# Mutations in a minibinder against a phage Gp27 family protein

Target, a phage Gp27 family protein: MTDKKTRGRPSKIDLLPEAIRDQLHALLRDKRHTQEDIRAAVNELIDEAGLPDELKISRTGLNRYASRMETLGAK

Starting binder: NPMTRAELERELRFAEMIYRRLLRRLRRYIRAAANGEDGPGSASAGQIRVMEQQLVDLADRIRSLRRRLRAMQ

Predicted complex (target, then binder):
């Protein structure tokens, strides 16, 4: 049984520069792109920006973020 | 809070740097796809399409930042 995760830890996506985060939001909202295509392209942008590899977005991290955005925008 | 001139200049340099680097990488991916190359360092058509949109958005941001800086004299 895994330990309960500490809550309150910020998403790595929230630590990205606003320019990159705003692009991510727009791409997710567009719905014409798959999450995997978005993840690959945004990780390229993170790499080109010279940011640490720790800030690159995982598949599960993006899915959680996208679900959170839908919840915030749905109701 | 409105951005200072120094903050706008830093944002502009950042956007211009990543625009140029992303464009160079995108051109390499498009060339590799045209040559039928698959392997490490290649990109899917979907990823390429997203990267093209990213460049459009960055160009818009650069234009906006330049306009704001010009307005500050």
């Amino acid at each position: 049984m895994t330990d309960k995760k500490t809550r309150g830890r910020p998403s790595k996506i929230d630590l990205l520069p606003e320019a990159i985060r705003d692009q991510l939001h727009a791409l997710l909202r567009d719905k014409r792109h798959t999450q995997e295509d978005i993840r690959a392209a945004v990780n390229e942008l993170i790499d080109e920006a010279g940011l640490p590899d720790e800030l690159k977005i995982s598949r599960t991290g993006l899915n959680r973020y996208a679900s959170r955005m839908e919840t915030l925008g749905a109701k | 809070n409105p951005m200072t001139r120094a903050e706008l200049e830093r944002e502009l340099r950042f956007a211009e740097m990543i625009y140029r680097r992303l464009l160079r990488r995108l051109r390499r991916y498009i060339r590799a796809a045209a040559n039928g190359e698959d392997g490490p360092g290649s990109a899917s058509a979907g990823q390429i399409r997203v990267m093209e949109q990213q460049l459009v958005d960055l160009a818009d941001r650069i234009r906006s930042l330049r306009r704001r800086l010009r307005a500050m004299q």

All structures and changes in binding described here were computed rather than measured.

## R21M/Q54F

Owing to R21M/Q54F, the complex was predicted to weaken greatly. In the starting binder, Arg21 had hydrogen-bonded to the backbone of target Glu48, while Gln54 had bonded to target Gln23 and lain against Leu27 and Ala41. The variant could not be placed reliably on the target, and the effects of the two mutations could not be separated.

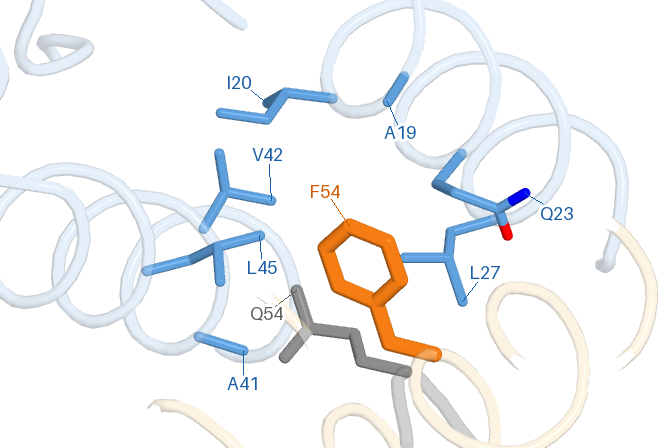
Q54F beside target Gln23, Leu27, Ala41 and Leu45, with the old side chain in gray, the new one in orange and target residues in blue. In every panel, a dashed line is a polar contact in that particular model; the description keeps to bonds found in a majority of the models.

## R25G

Carrying R25G, the binder was severely impaired in predicted binding relative to the starting design. Arg25, on its first helix, had formed salt bridges with target Glu44, Asp47 and Glu48. Glycine offers this acidic patch no side chain, which probably explains why no dependable binding mode emerged.

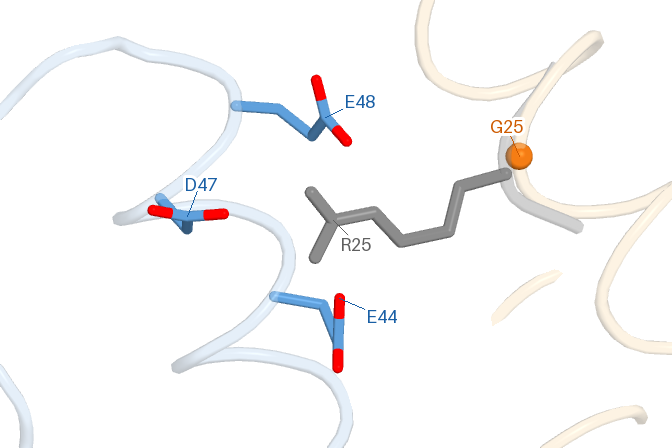
R25G laid onto the earlier pose, with target Glu44, Asp47 and Glu48.

## R25D/Y29R

Predicted affinity following R25D/Y29R turned out far lower. The binder gave up the Arg25 salt bridges and the hydrogen bond from Tyr29 to target Glu44, and its placement became uncertain. Aspartate would presumably be repelled by the acidic patch, and an arginine one turn away did not rescue the variant.

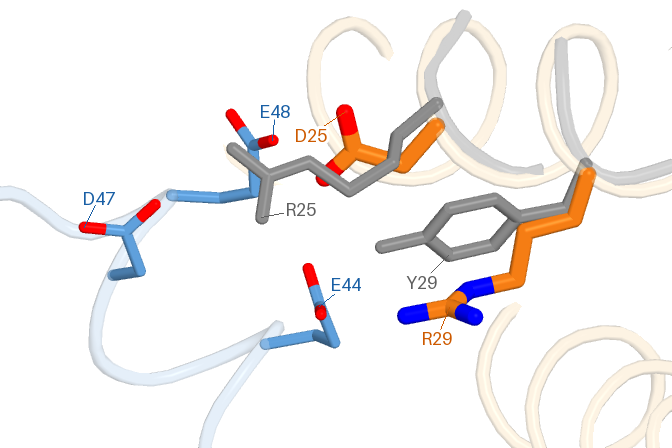
R25D/Y29R laid onto the earlier pose, with target Glu44, Asp47 and Glu48.

## G46H

With G46H, the modelled complex weakened sharply. Gly46, on the binder's second helix, had only grazed target Asp37. There may be too little room here for a ring, although the variant gave no reliable structure to confirm this.

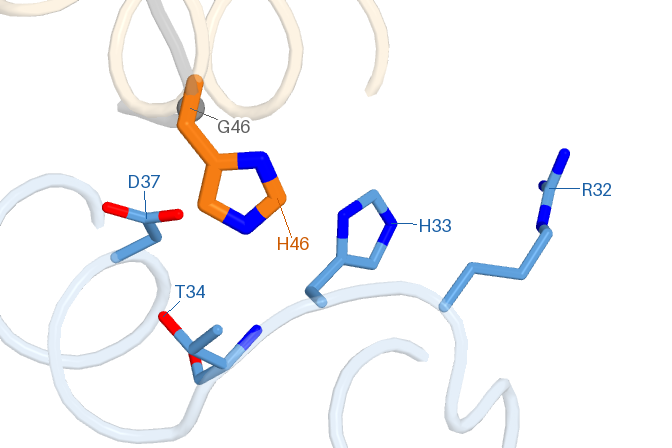
G46H superimposed on the earlier pose, with target Arg32, His33, Thr34 and Asp37.

## R25H

The binder carrying R25H was predicted to bind far less well, and its position on the target was unresolved. Histidine is shorter than arginine and mostly neutral, so it probably could not sustain the salt bridges to the target's acidic patch.

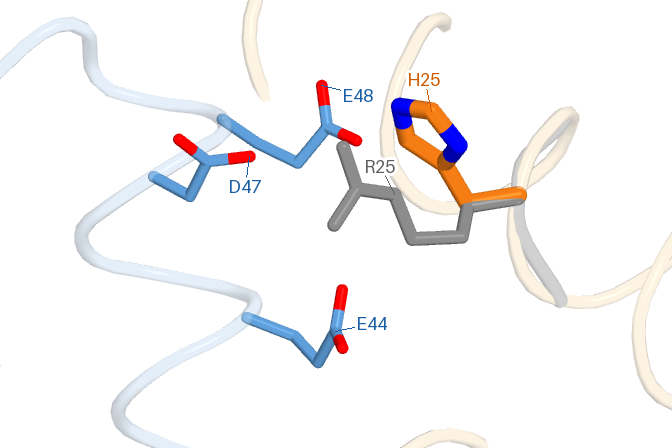
R25H laid onto the earlier pose, with target Glu44, Asp47 and Glu48.

## R25Q

Computed affinity after R25Q was much lower, again without a well-defined complex. Glutamine can donate hydrogen bonds but has no charge, suggesting that polarity alone was insufficient opposite the target's carboxylates.

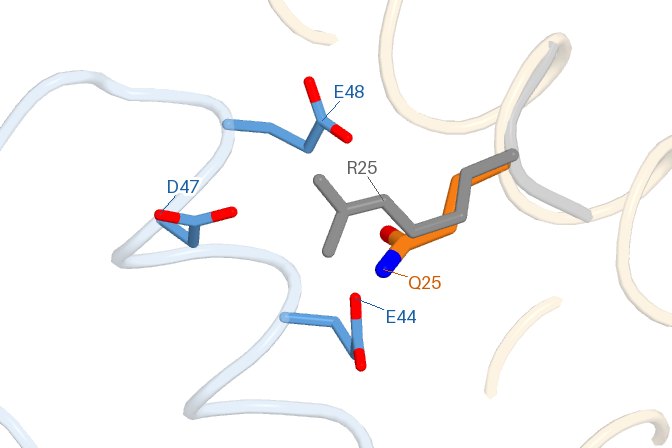
R25Q superimposed on the earlier pose, with target Glu44, Asp47 and Glu48.

## L22F

Owing to L22F, the predicted complex strengthened. Leu22, on the binder's first helix, had only brushed target Leu45 and Glu48, whereas phenylalanine rested against Glu44 and Leu45. Binder Arg21 also gained a salt bridge with target Glu48. The larger side chain appeared to close a gap, and this variant became the working design.

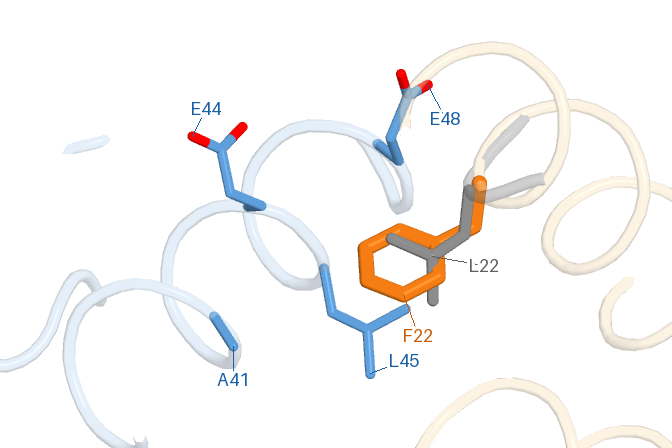
L22F with target Ala41, Glu44, Leu45 and Glu48.

## Y29I/R61Q

Carrying Y29I/R61Q, the binder was impaired in predicted binding relative to the working design. Binder Ile29 made no stable contact where tyrosine had bonded to target Glu44, and Gln61 only skimmed target Ala19 and Gln23 where arginine had packed against Ala19. Elsewhere, binder Ser44 gained a hydrogen bond to target Asp37, but binder Phe14 left target Ala49 and binder Gln47 lost its bond to target Glu44. Either shortened side chain could have been responsible.

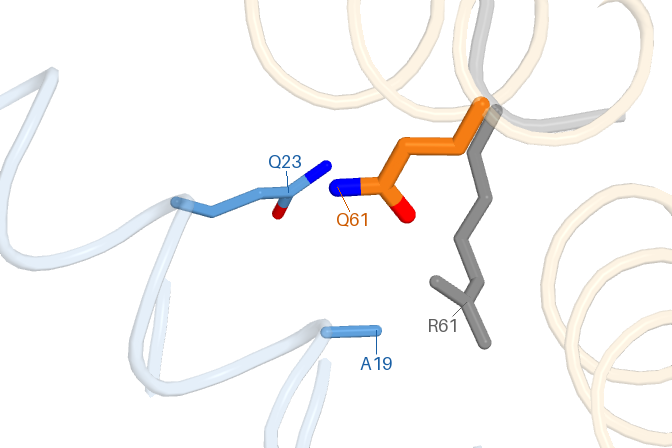
R61Q with target Ala19 and Gln23.

## M51H

Predicted affinity following M51H fell steeply. Met51, on the binder's second helix, had lain against target Ala41 and Glu44. No trustworthy arrangement was found with histidine, whose rigid, polar ring may fit poorly in a space held by a flexible, nonpolar chain.

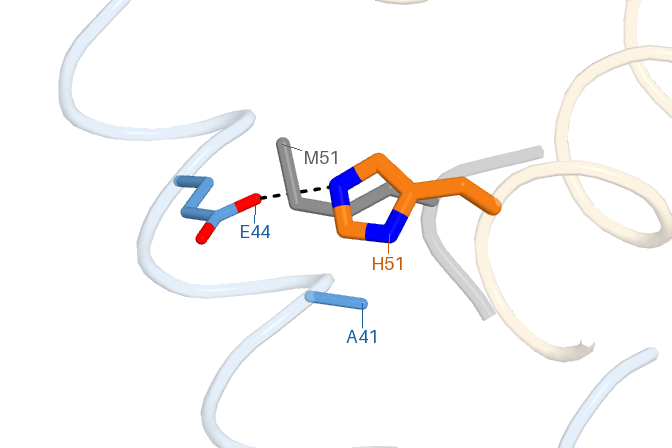
M51H with target Ala41 and Glu44.

## R25N/M51H

With R25N/M51H, the complex was computed to be far weaker, and its geometry was uncertain. The binder lost both the Arg25 salt bridges and the Met51 packing against target Ala41 and Glu44. Since M51H had been very damaging alone, the share due to asparagine could not be judged.

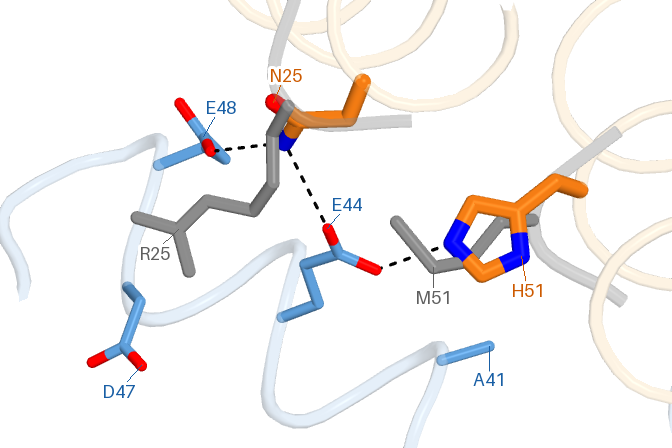
R25N/M51H with target Ala41, Glu44, Asp47 and Glu48.

## Q47M

Bearing Q47M, the binder was greatly impaired in modelled binding. Gln47, on its second helix, had covered target Ala40 and Ala41 and hydrogen-bonded to Glu44. Methionine cannot donate that bond and may also have fitted poorly, but without a credible complex the cause remained open.

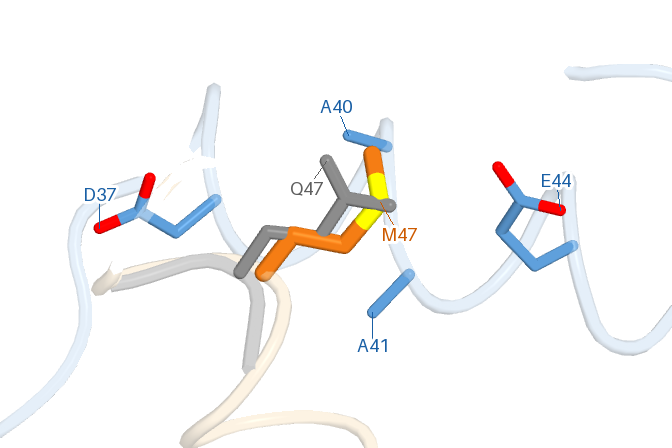
Q47M laid onto the earlier pose, with target Asp37, Ala40, Ala41 and Glu44.

## Q54F

Expected affinity following Q54F alone turned out lower. Phenylalanine touched target Gln23 and reached Leu45, but gave up the glutamine's hydrogen bonding to Gln23 and its packing against Leu27 and Ala41. The salt bridge from binder Arg21 to target Glu48 and the bond from binder Gln47 to target Glu44 also disappeared, suggesting that the bulky ring shifted the interface.

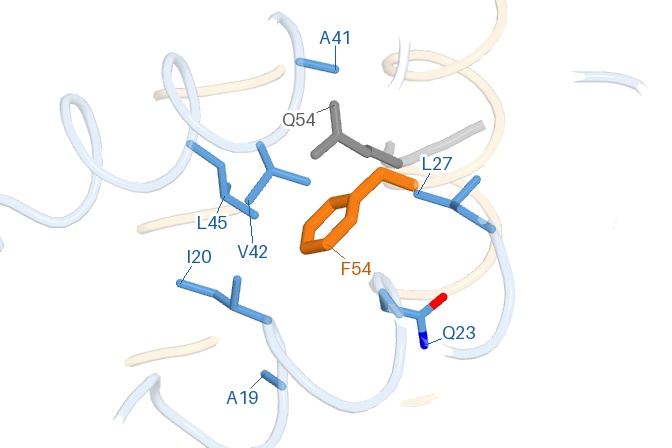
Q54F with target Gln23, Leu27, Ala41, Val42 and Leu45.

## R25H alongside Phe22

Owing to R25H, now made in the working design, the predicted complex again weakened greatly and had no settled geometry. The added packing from binder Phe22 evidently could not replace the salt bridges to target Glu44, Asp47 and Glu48.

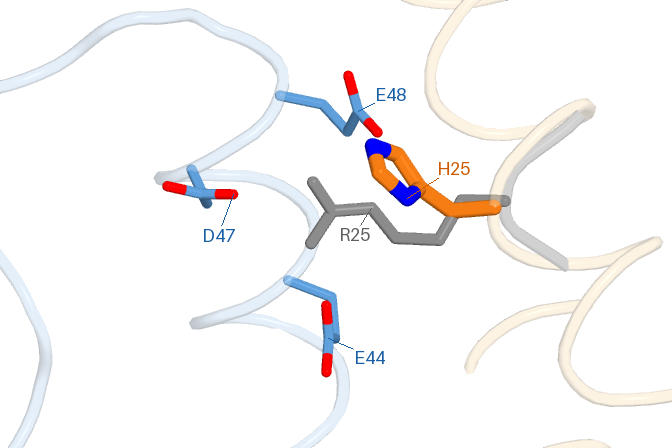
R25H superimposed on the earlier pose, with target Glu44, Asp47 and Glu48.

## Y29F/Q54I

Carrying Y29F/Q54I, the binder was improved in predicted binding. Binder Phe29 still lay against target Glu44, without the hydrogen bond. Binder Ile54 likewise lost its hydrogen bonding, but kept contact with target Gln23, Leu27 and Ala41 and added Leu45. New hydrogen bonds linked binder Ser44 and Gln47 to target Asp37, and binder Asp57 to target Gln23, while Gln47 released target Glu44.

Isoleucine plausibly suited this largely nonpolar patch, although neither mutation was tested alone. Both were carried forward.

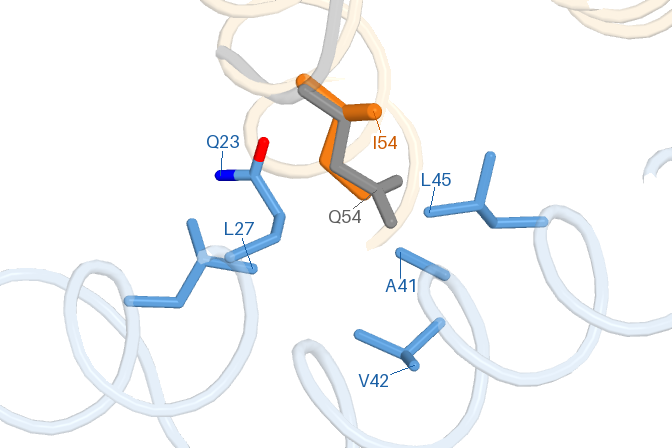
Q54I with target Gln23, Leu27, Ala41, Val42 and Leu45.

## Q47V

Computed affinity following Q47V was essentially unchanged. Valine still covered target Ala40 and Ala41 and met Asp37 through packing instead of a backbone hydrogen bond. Binder Phe14 and Ile18 gained contacts, perhaps offsetting those lost by binder Ser44 and Met51. The working design kept Gln47.

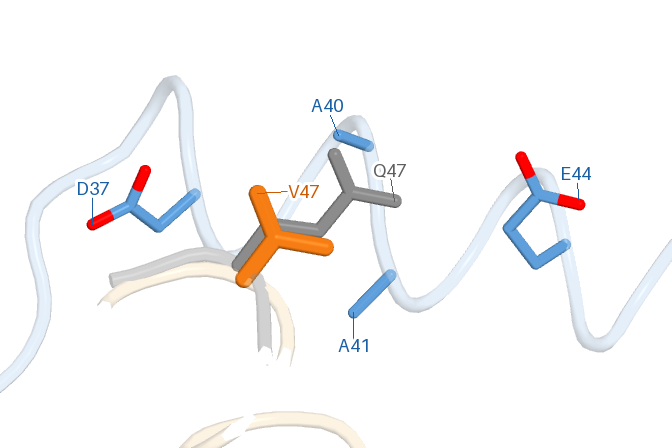
Q47V with target Asp37, Ala40, Ala41 and Glu44.

## R21N

With R21N, the complex was predicted to stay about as stable as before. Binder Arg21 had formed a salt bridge with target Glu48, which asparagine scarcely reached. That bridge therefore seemed dispensable here, but the mutation was not adopted.

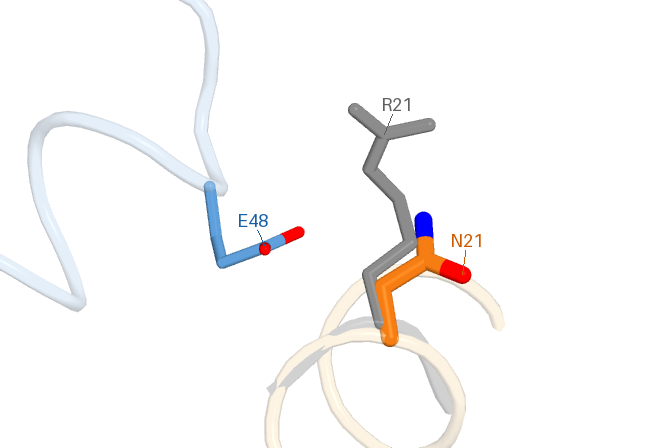
R21N with target Glu48.

## D57G

The binder carrying D57G was predicted to bind better than the working design, and replaced it. Asp57, on its second helix, had hydrogen-bonded to target Gln23, which glycine hardly contacted. Binder Phe14 gained packing against target Pro17 and Ala19, and binder Ile18 against target Leu45, while binder Gln47, Met51 and Ile54 lost contacts with target Asp37, Glu44 and Leu45, respectively.

These contacts did not readily explain the gain. Removing a negative charge near target Glu18 and Asp22 may have helped.

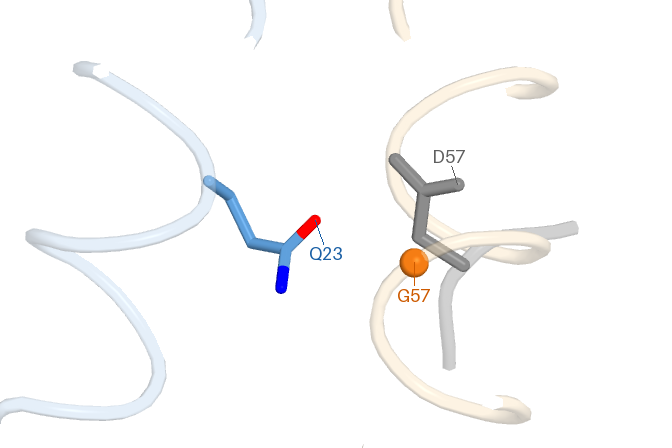
D57G with target Gln23.

## Q47T

Predicted affinity after Q47T turned out about the same. Threonine preserved the packing against target Ala40 and Ala41 and added hydrogen bonding to Asp37. Binder Gln53 gained packing against target His33, but binder Arg61 lost a salt bridge with target Glu18. The changes may have cancelled out, and Gln47 was retained.

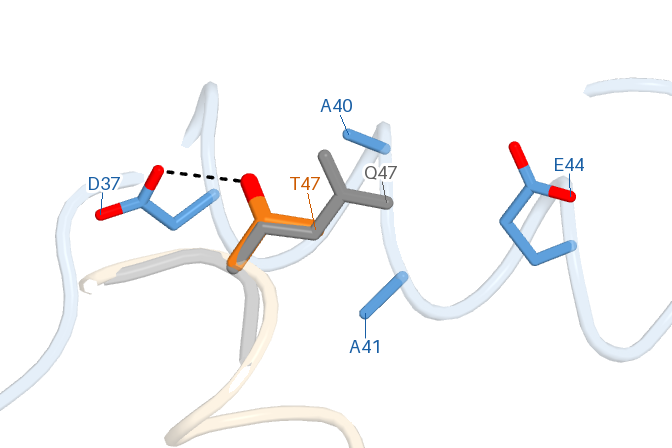
Q47T with target Asp37, Ala40, Ala41 and Glu44.

## F22L

After the reversion F22L, the modelled complex held about as well as before. Leucine now reached target Glu44 and Leu45 as phenylalanine had, suggesting that the ring's earlier advantage depended on the surrounding sequence. Binder Arg21 and Arg61 lost salt bridges with target Glu48 and Glu18, and binder Ile54 left target Gln23, at little apparent cost. The working design kept Phe22.

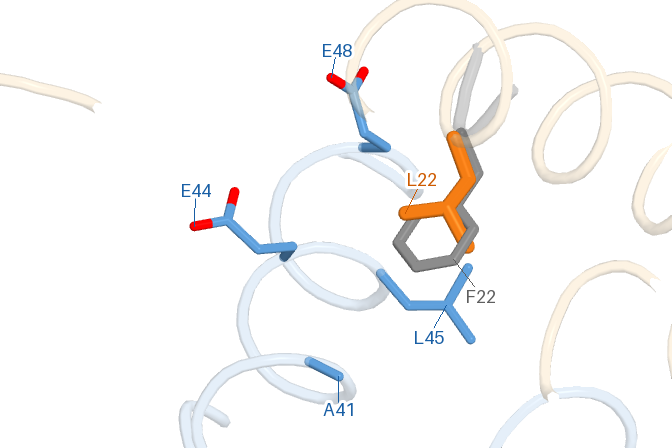
F22L with target Ala41, Glu44, Leu45 and Glu48.

## L22F/Y29F/Q54I/D57G

The best design overall carried L22F/Y29F/Q54I/D57G. It was predicted to bind far better than the starting binder, with a confidently modelled interface.

Final binder: NPMTRAELERELRFAEMIYRRFLRRLRRFIRAAANGEDGPGSASAGQIRVMEQILVGLADRIRSLRRRLRAMQ

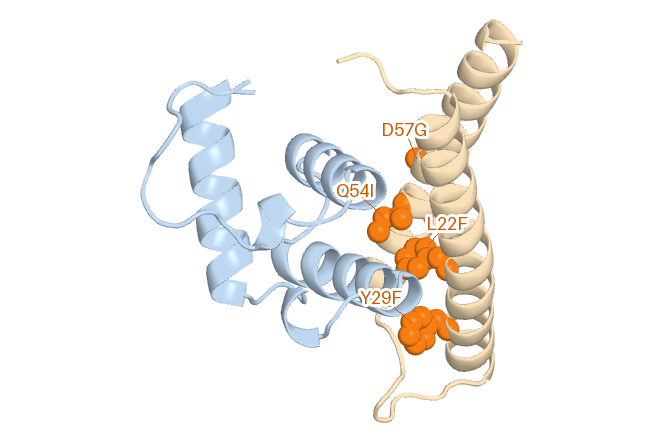
The whole final complex, with the target in pale blue, the binder in pale orange and the side chains that differ from the start as orange spheres.

The predictions favored a binder that meets the target's acidic patch with positive charge and the adjoining nonpolar surface with well-fitted hydrophobic side chains. The clearest requirement was binder Arg25, opposite target Glu44, Asp47 and Glu48, since every variant lacking it fared far worse. Binder Phe22, Val50, Met51 and Ile54 together covered target Leu27, Ala41, Val42 and Leu45, and leucine served about as well at position 22 in the final sequence. Phenylalanine at 29 and isoleucine at 54 were favored as a pair, and glycine was preferred to aspartate at 57.

At the margins, binder Phe14 and Ile18 supplied nonpolar packing, binder Gln53 bonded to target Asp30 and His33, and binder Arg61 paired with target Glu18 and Asp22, although none was mutated alone. In the later designs, binder position 21 tolerated asparagine, and position 47 tolerated valine or threonine. In the backgrounds tested, the predictions argued against replacing Arg25, against histidine at 46 or 51, methionine at 47 or phenylalanine at 54, and against the Y29I/R61Q pair.